The surface this binder covers on its target, a DUF2267 domain-containing protein from Hyphomicrobiales, is mostly helical and greasy. Methionines, leucines and phenylalanines are interspersed with glycines and alanines.

Target sequence: MDNVIARVATAANLSPEVARKTVALIADFIQREASEEAVKDLWEKAPELHAIVASGDRTGGEGMGFGLKGLMGIATGAMGGGGLMALGGELMGLGLSMDQIQTSGREVFAYAREVAGDQIIGEIAASIPGISQFI

The binder is an 88-residue minibinder with three helices.

Starting sequence: SEEEEDEGLSEEEREERRKRRLARAARLFIELVRFQVGVDPDPRRFIRRLRRAIERYIREPGDEFSPEDRRIFRRVLRRFRELERRLA

Backbone model:
């Protein structure tokens, strides 16, 4: 748990608090977008990551500002809900740059691969279009 | 929050801060769109659907949609046309 948060904080140059929220948002995104079976398998192998999602600390839109929230809301509605763009908007709302977002995603997936193995990460990648750049 | 930060400011200062925040929001949104275009399997469709959604909203906006919000949305649409041309 603290290991993945510390890794993200170091790699993406984020405060521990922002890193924790970042990890929570990415893990919640995986839970929402990946297949139910892949998510179940992941949580069995990575209970610490699951605990971060379960804590409910997902206040990613707080720093986004009115204009960006409006644009993201329109975009999300037009495209049928979540997805990588919605996650990106949430993380930019925390203050992350695009480079920090990409680094954070790669670190979370690197952690998940270490604890859950290549097969589970492959299942997640197959169920979320566009996610392979982080794996 | 942003409202709390604005409390000690004159009306002119509040409006100028709001304008800067909106301009930054447009830049950030365009960065997200460019990122998604780079990873989307059908980026032309993605941009077209997003553009149409924004155009639809501009025609029948919510009550709090200001003239400055409209200018920002139009700037975003102009950038979408540039992105569409690069994908042609």
């Amino acid at each position: 748990m603290d290991n993945v948060i510390a890794r993200v904080a170091t790699a993406a140059n984020l405060s521990p608090e922002v890193a924790r929220k970042t990890v929570a948002l990415i893990a919640d995104f995986i839970q929402r977008e990946a297949s139910e079976e892949a998510v179940k398998d992941l949580w069995e192998k990575a209970p610490e990551l699951h605990a971060i999602v379960a804590s409910g600390d997902r206040t990613g839109g707080e720093g986004m500002g009115f204009g960006l929230k409006g644009l993201m809301g329109i975009a999300t509605g037009a495209m049928g809900g979540g997805g990588l763009m919605a996650l990106g908007g949430e993380l930019m709302g925390l203050g992350l740059s695009m480079d920090q977002i990409q680094t954070s995603g790669r670190e979370v997936f690197a952690y998940a691969r270490e604890v859950a193995g290549d097969q589970i990460i492959g299942e997640i990648a197959a169920s979320i279009p566009g996610i392979s750049q982080f794996i | 929050s942003e409202e709390e930060e604005d409390e000690g400011l004159s009306e002119e200062e509040r409006e100028e801060r709001r304008k800067r925040r909106l301009a930054r929001a447009a830049r950030l949104f365009i960065e997200l769109v460019r990122f998604q275009v780079g990873v989307d399997p059908d980026p032309r469709r993605f941009i077209r659907r997003l553009r149409r959604a924004i155009e639809r909203y501009i025609r029948e906006p919510g009550d709090e949609f200001s003239p400055e919000d409209r200018r920002i949305f139009r700037r975003v649409l102009r950038r979408f046309r540039e992105l569409e041309r690069r994908l042609a």

Every structure and outcome here is computed, with binding judged from modelled complexes rather than measured. Each trial changes the parent, meaning the best design so far.

## Trial 1: Phe29Asn and Glu31Val

Do Phe29Asn and Glu31Val affect binding?

Prediction: They seem to, and binding weakens.

In the parent, Phe29 on helix 1 nestles among the target's Leu68, Leu71, Met72, Ala75 and Met85, while Glu31 only grazes Met92 and Met98. The variant cannot be placed reliably. Trading a large ring for a small polar amide is the likelier cause, though the changes are not separated.

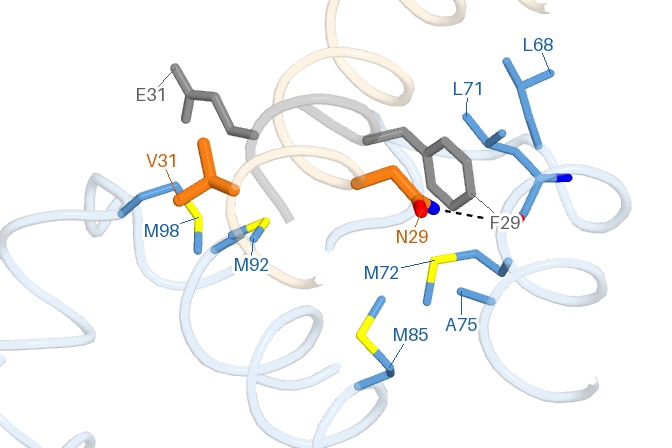
Phe29Asn and Glu31Val near target Leu68, Met72, Met85 and Met92, with old side chains gray, new ones orange and target residues blue. Here and below, any dashes link polar atoms that lie close in one sampled model; the description keeps to bonds found in a majority of the models.

## Trial 2: Phe35Leu and Phe73Lys

Would Phe35Leu and Phe73Lys disrupt binding?

Prediction: Yes, binding is disrupted.

Phe35 on helix 1 rests against target Met98, Gln102, Gln133 and Phe134. Phe73 on helix 3 covers target Leu71 and Ile74. With both rings gone, the binder's position becomes uncertain. Leucine's smaller surface, lysine's charge or both could be responsible.

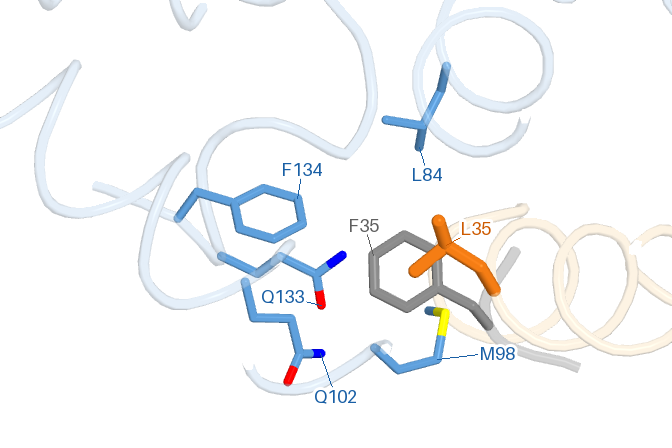
Phe35Leu beside target Met98, Gln102, Gln133 and Phe134.

## Trial 3: Ala25Gly

Claim: Ala25Gly binds better than the parent. Agree or disagree?

Prediction: Agree, it binds better.

Ala25 on helix 1 presses against target Gly67 and Leu68. Glycine only brushes these and Leu71, while the binder's Val39 gains a contact with target Gly130. Glycine usually costs helix stability, but losing the methyl group may let the binder settle more comfortably. Ala25Gly is carried forward.

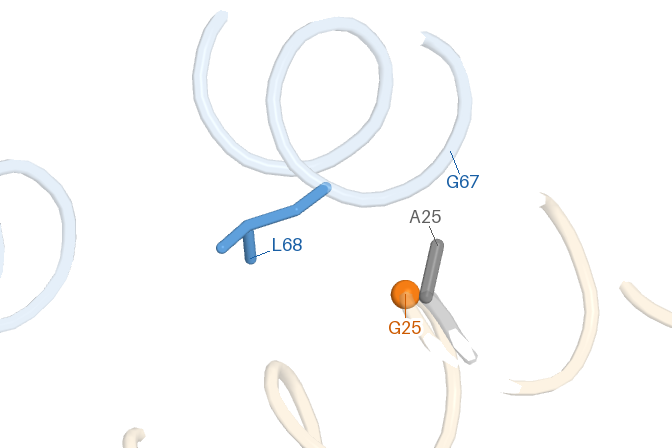
Ala25Gly beside target Gly67 and Leu68.

## Trial 4: Ala53Leu

How does Ala53Leu affect the bound state?

Prediction: The bound state is strongly destabilised.

Ala53 on helix 2 sits just within reach of target Ile74 and Ala78. Leucine yields no dependable complex, probably because it is too bulky for the gap. A light contact need not mean spare room.

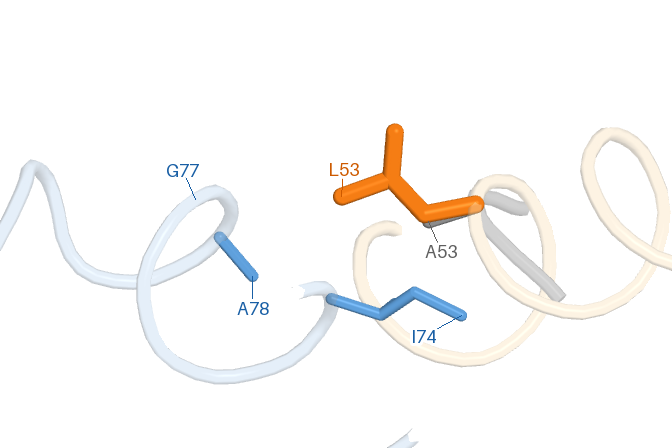
Ala53Leu beside target Ile74, Gly77 and Ala78.

## Trial 5: Gly25Met

Does Gly25Met affect how the binder holds the target?

Prediction: It seems to, and binding weakens.

Gly25 skims target Gly67, Leu68 and Leu71, and methionine leaves the binding arrangement unresolved. Glycine outranks both alanine and methionine here, which suggests the helices need to approach closely.

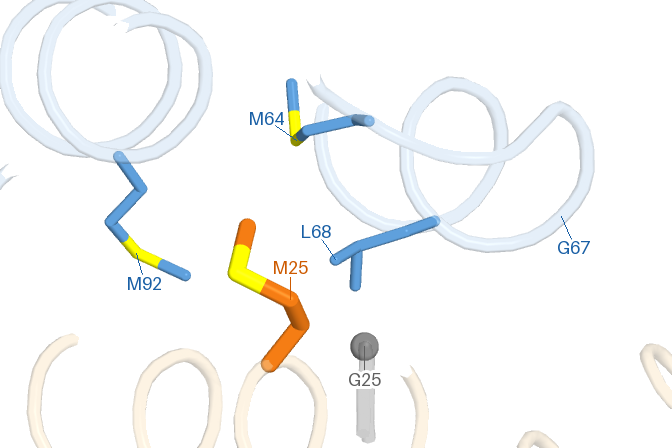
Gly25Met near target Met64, Gly67, Leu68 and Met92.

## Trial 6: Leu32Ala

Would Leu32Ala disrupt binding?

Prediction: Yes, binding suffers.

Leu32 on helix 1 fits against target Met85, Gly88, Met92 and Met98. Having no side chain, Gly88 leaves space for a partner to fill. Alanine is presumably too short to do so, and no convincing placement emerges.

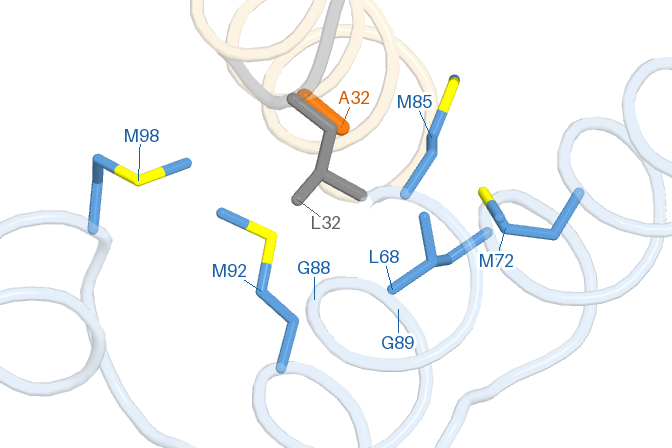
Leu32Ala, laid onto the earlier design's pose, near target Met85, Gly88, Met92 and Met98.

## Trial 7: Leu32Met

Claim: Leu32Met is a better binder than the parent. Agree or disagree?

Prediction: Disagree, it binds worse.

Methionine is greasy and similar in size to leucine, yet the modelled complex is again unreliable. The hollow around target Gly88 may prefer leucine's compact branch to a flexible, unbranched chain.

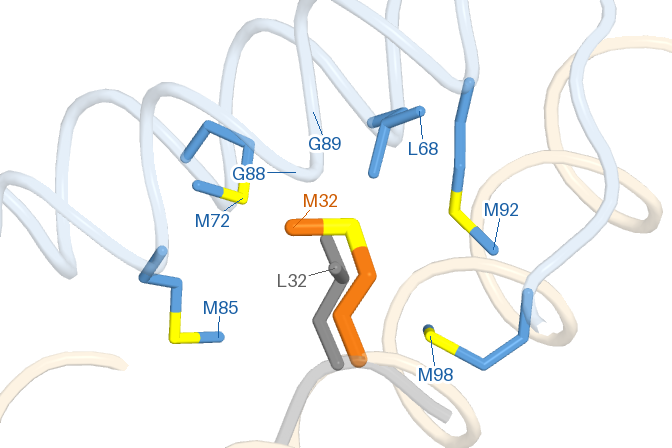
Leu32Met near target Met85, Gly88, Met92 and Met98.

## Trial 8: Ile54Glu

What does Ile54Glu do to the bound state?

Prediction: The bound state is destabilised.

Ile54 on helix 2 makes only glancing contact with target Leu71 and Ile74, but glutamate throws the docking into doubt. A charge may be costly beside these nonpolar residues, or it may upset the binder's own packing.

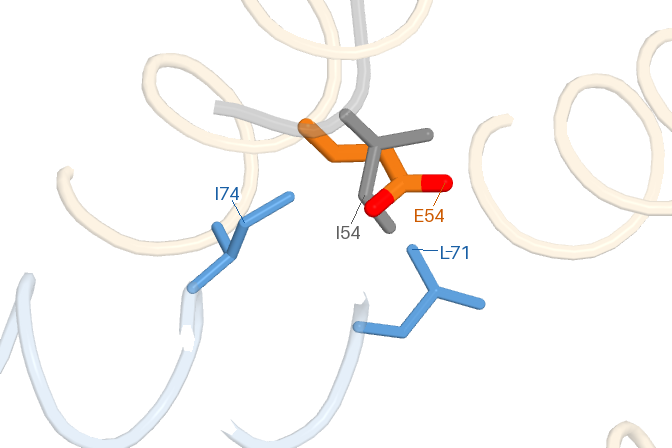
Ile54Glu beside target Leu71 and Ile74.

## Trial 9: Glu2Leu and Leu28Tyr

Do Glu2Leu and Leu28Tyr affect binding?

Prediction: They seem to, and binding weakens.

Glu2, in the binder's opening loop, lightly meets target Gly65 and Phe66. Leu28 on helix 1 lies against target Leu68 and Met92. The variant has no well-defined position on the target. Tyrosine may crowd the site, but its effect cannot be told apart from that of Glu2Leu.

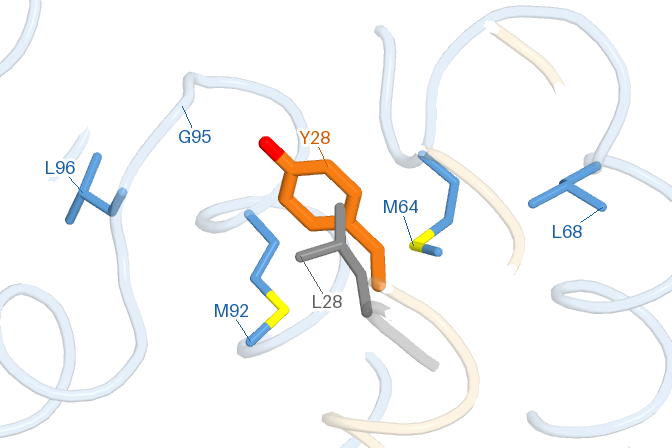
Leu28Tyr near target Met64, Leu68, Met92 and Leu96.

## Trial 10: Leu28Gln and Glu31Gln

Would Leu28Gln and Glu31Gln disrupt binding?

Prediction: No, they enhance it.

Gln28 keeps leucine's contacts with target Leu68 and Met92, and Gln31 leans on Met92, which glutamate only grazed. Elsewhere, the binder's Phe65 picks up target Phe66, while its Leu22 loses target Gly67 and its Phe73 loses target Ile74.

Glutamine can pack with its carbon stem while offering an uncharged amide to water, which may suit this spot. Neither change can be credited alone, and both are carried forward.

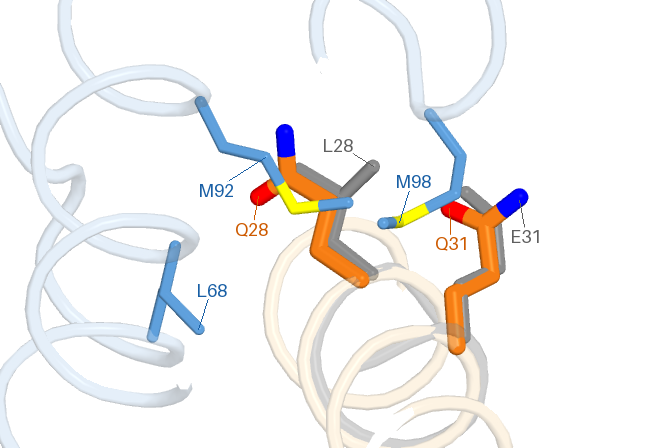
Leu28Gln and Glu31Gln beside target Leu68, Met92 and Met98.

## Trial 11: Phe73Tyr

Claim: Phe73Tyr binds better than the parent. Agree or disagree?

Prediction: Agree, binding improves.

The parent's Phe73 rests only on target Leu71. Tyrosine reaches Ile74 as well, although the binder's Phe65 lets go of target Phe66. No hydrogen bond to the target appears for the added hydroxyl, so the gain plausibly comes from better seating of the ring. Phe73Tyr is carried forward.

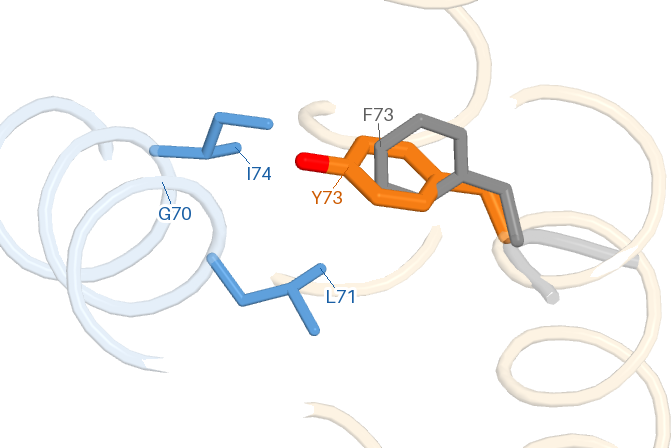
Phe73Tyr beside target Gly70, Leu71 and Ile74.

## Trial 12: Leu32Glu

How would you characterise the impact of Leu32Glu on the bound state?

Prediction: The bound state is greatly destabilised.

Leu32 now contacts target Met85, Gly88 and Met92. Glutamate produces no credible docking, probably because it would have to shed water with no positive partner among those residues.

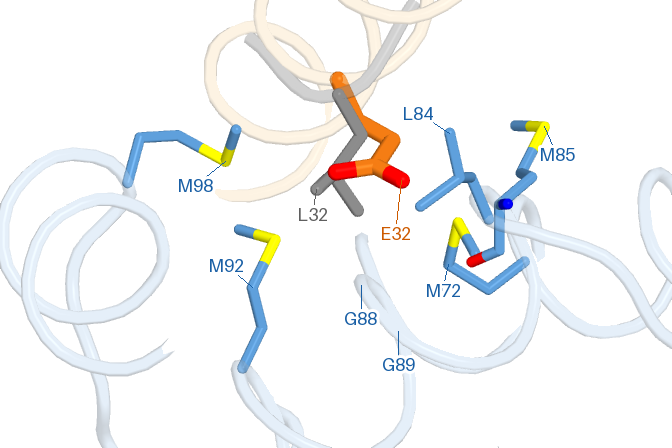
Leu32Glu near target Met85, Gly88 and Met92.

## Trial 13: Gln28Ile

Does Gln28Ile affect binding?

Prediction: It seems to, and binding weakens sharply.

Isoleucine touches the same target residues as glutamine, Leu68 and Met92, but the binder's Gln31 loses Met92. That hardly explains so large a drop. Isoleucine branches close to the backbone and may fit awkwardly, however greasy it is.

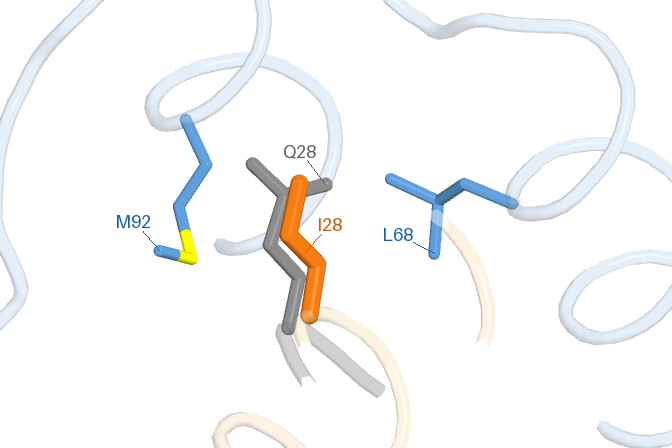
Gln28Ile beside target Leu68 and Met92.

## Trial 14: Gln28Arg and Ile54Leu

Would Gln28Arg and Ile54Leu disrupt binding?

Prediction: Yes, binding is impaired.

Arg28 still lies on target Leu68 and Met92, and Leu54 skims target Leu71 and Ile74 as isoleucine does. The binder's Pro41 even gains target Pro129. These contacts do not account for the decline, which could come from either change.

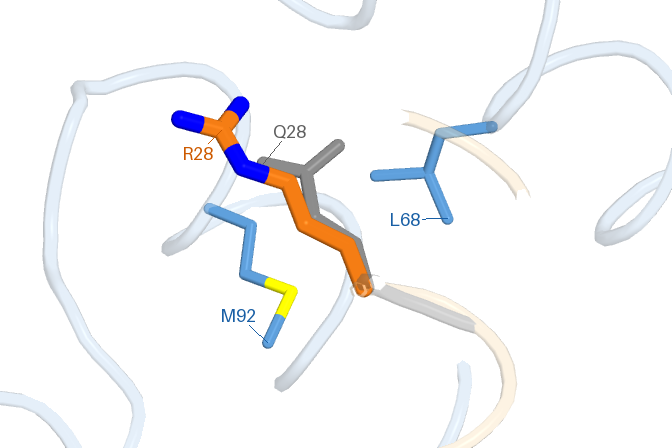
Gln28Arg beside target Leu68 and Met92.

## Trial 15: Phe29Lys and Arg49Lys

Claim: with Phe29Lys and Arg49Lys, the design beats the parent. Agree or disagree?

Prediction: Disagree, it binds far worse.

Phe29 occupies the nonpolar patch around target Leu71 and Met72, while Arg49 on helix 2 hydrogen-bonds to the backbone of target Ala78. The variant finds no trustworthy placement. Burying a charge at 29 is the obvious suspect, but the shorter lysine at 49 might also miss the hydrogen bond.

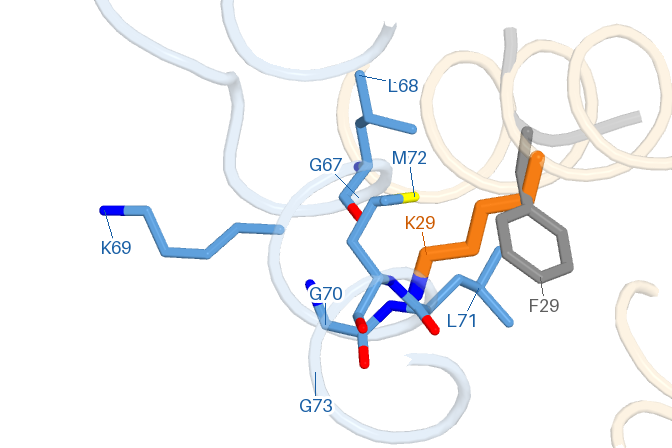
Phe29Lys, laid onto the earlier design's pose, near target Leu68, Leu71 and Met72.

## Trial 16: Tyr73Arg

How does Tyr73Arg affect the bound state?

Prediction: The bound state is severely destabilised.

Tyr73 covers target Leu71 and Ile74, whereas arginine makes no lasting contact. The binder's Arg18 also loses target Phe66, and its Gln31 loses target Met92. A flexible, charged chain seems a poor substitute for a ring, in keeping with the earlier variant containing Lys73.

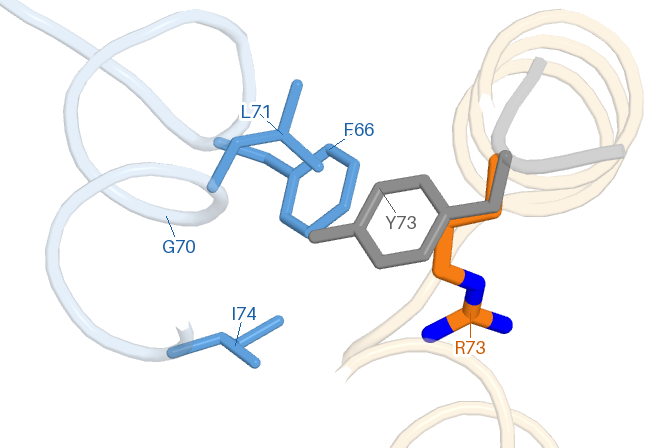
Tyr73Arg near target Phe66, Leu71 and Ile74.

## Trial 17: Glu11Pro

Does Glu11Pro affect binding?

Prediction: It doesn't appear to.

Neither residue at this helix 1 position keeps in contact with the target. Proline often breaks helices, but it may be tolerated this near the helix's start. The parent is retained.

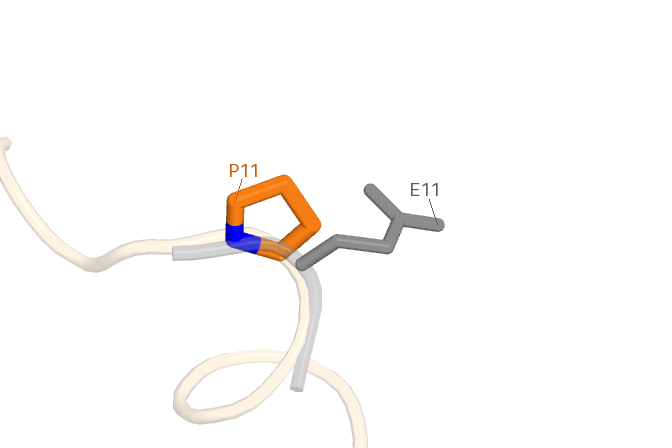
Glu11Pro, with no target residue close enough to be drawn.

## Trial 18: Leu32Phe and Arg49Pro

Would Leu32Phe and Arg49Pro disrupt binding?

Prediction: Yes, and badly.

The variant cannot be positioned with any certainty. Phenylalanine may overfill Leu32's place among target Met85, Gly88 and Met92. Proline cannot supply Arg49's hydrogen bond to target Ala78 and may kink helix 2. Either could be to blame.

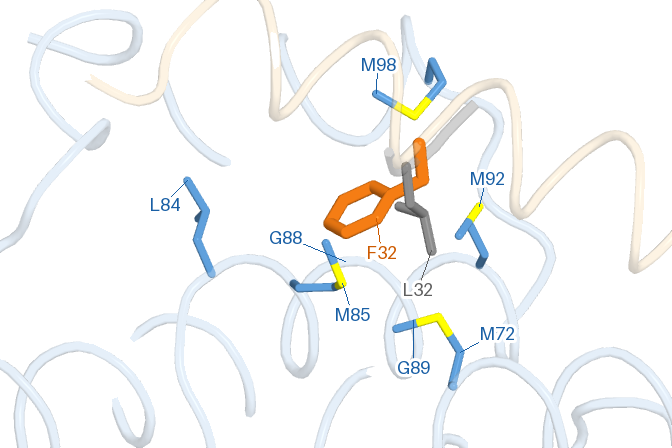
Leu32Phe near target Met85, Gly88 and Met92.

## What this target wants

The best design comes from trial 11 and carries Ala25Gly, Leu28Gln, Glu31Gln and Phe73Tyr. It is predicted to bind far better than the start, with a confidently modelled interface.

Final sequence: SEEEEDEGLSEEEREERRKRRLARGARQFIQLVRFQVGVDPDPRRFIRRLRRAIERYIREPGDEFSPEDRRIYRRVLRRFRELERRLA

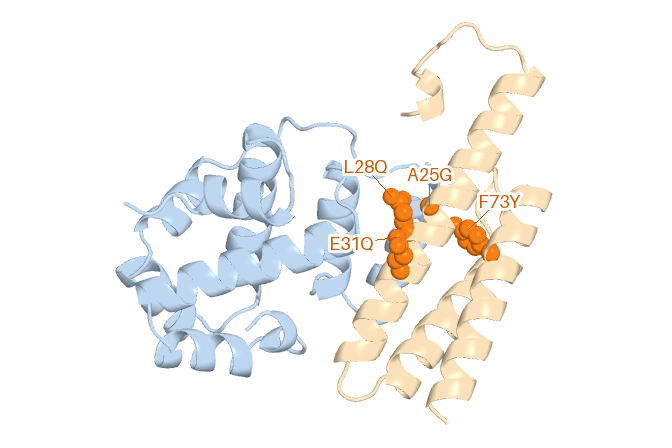
The final complex, with the target pale blue, the binder pale orange and side chains that differ from the start as orange spheres.

The predictions favor a nonpolar centre on binder helix 1. Phe29 fills the patch around target Leu71 and Met72, Leu32 sits over target Gly88, and Phe35 meets target Leu84, Met98, Gln102 and Phe134. Leucine outranks every alternative tried at 32, while the two phenylalanines are tested only alongside other changes. Nearby, the models prefer glycine at 25 and the glutamine pair at 28 and 31, beside target Met92.

On helix 2, Phe46, Leu50 and Tyr57 cover the target's stretch from Ile74 to Met85, though none is varied, and Arg49 hydrogen-bonds to target Ala78. On helix 3, the predictions favor a ring at 73, preferably tyrosine, over target Leu71 and Ile74.

They argue against bulk at 25 and 53, isoleucine at 28, and charge at 32, 54, 73 and probably 29. Greasy as this surface is, the models favor side chains that fit it over those that simply add hydrophobic bulk.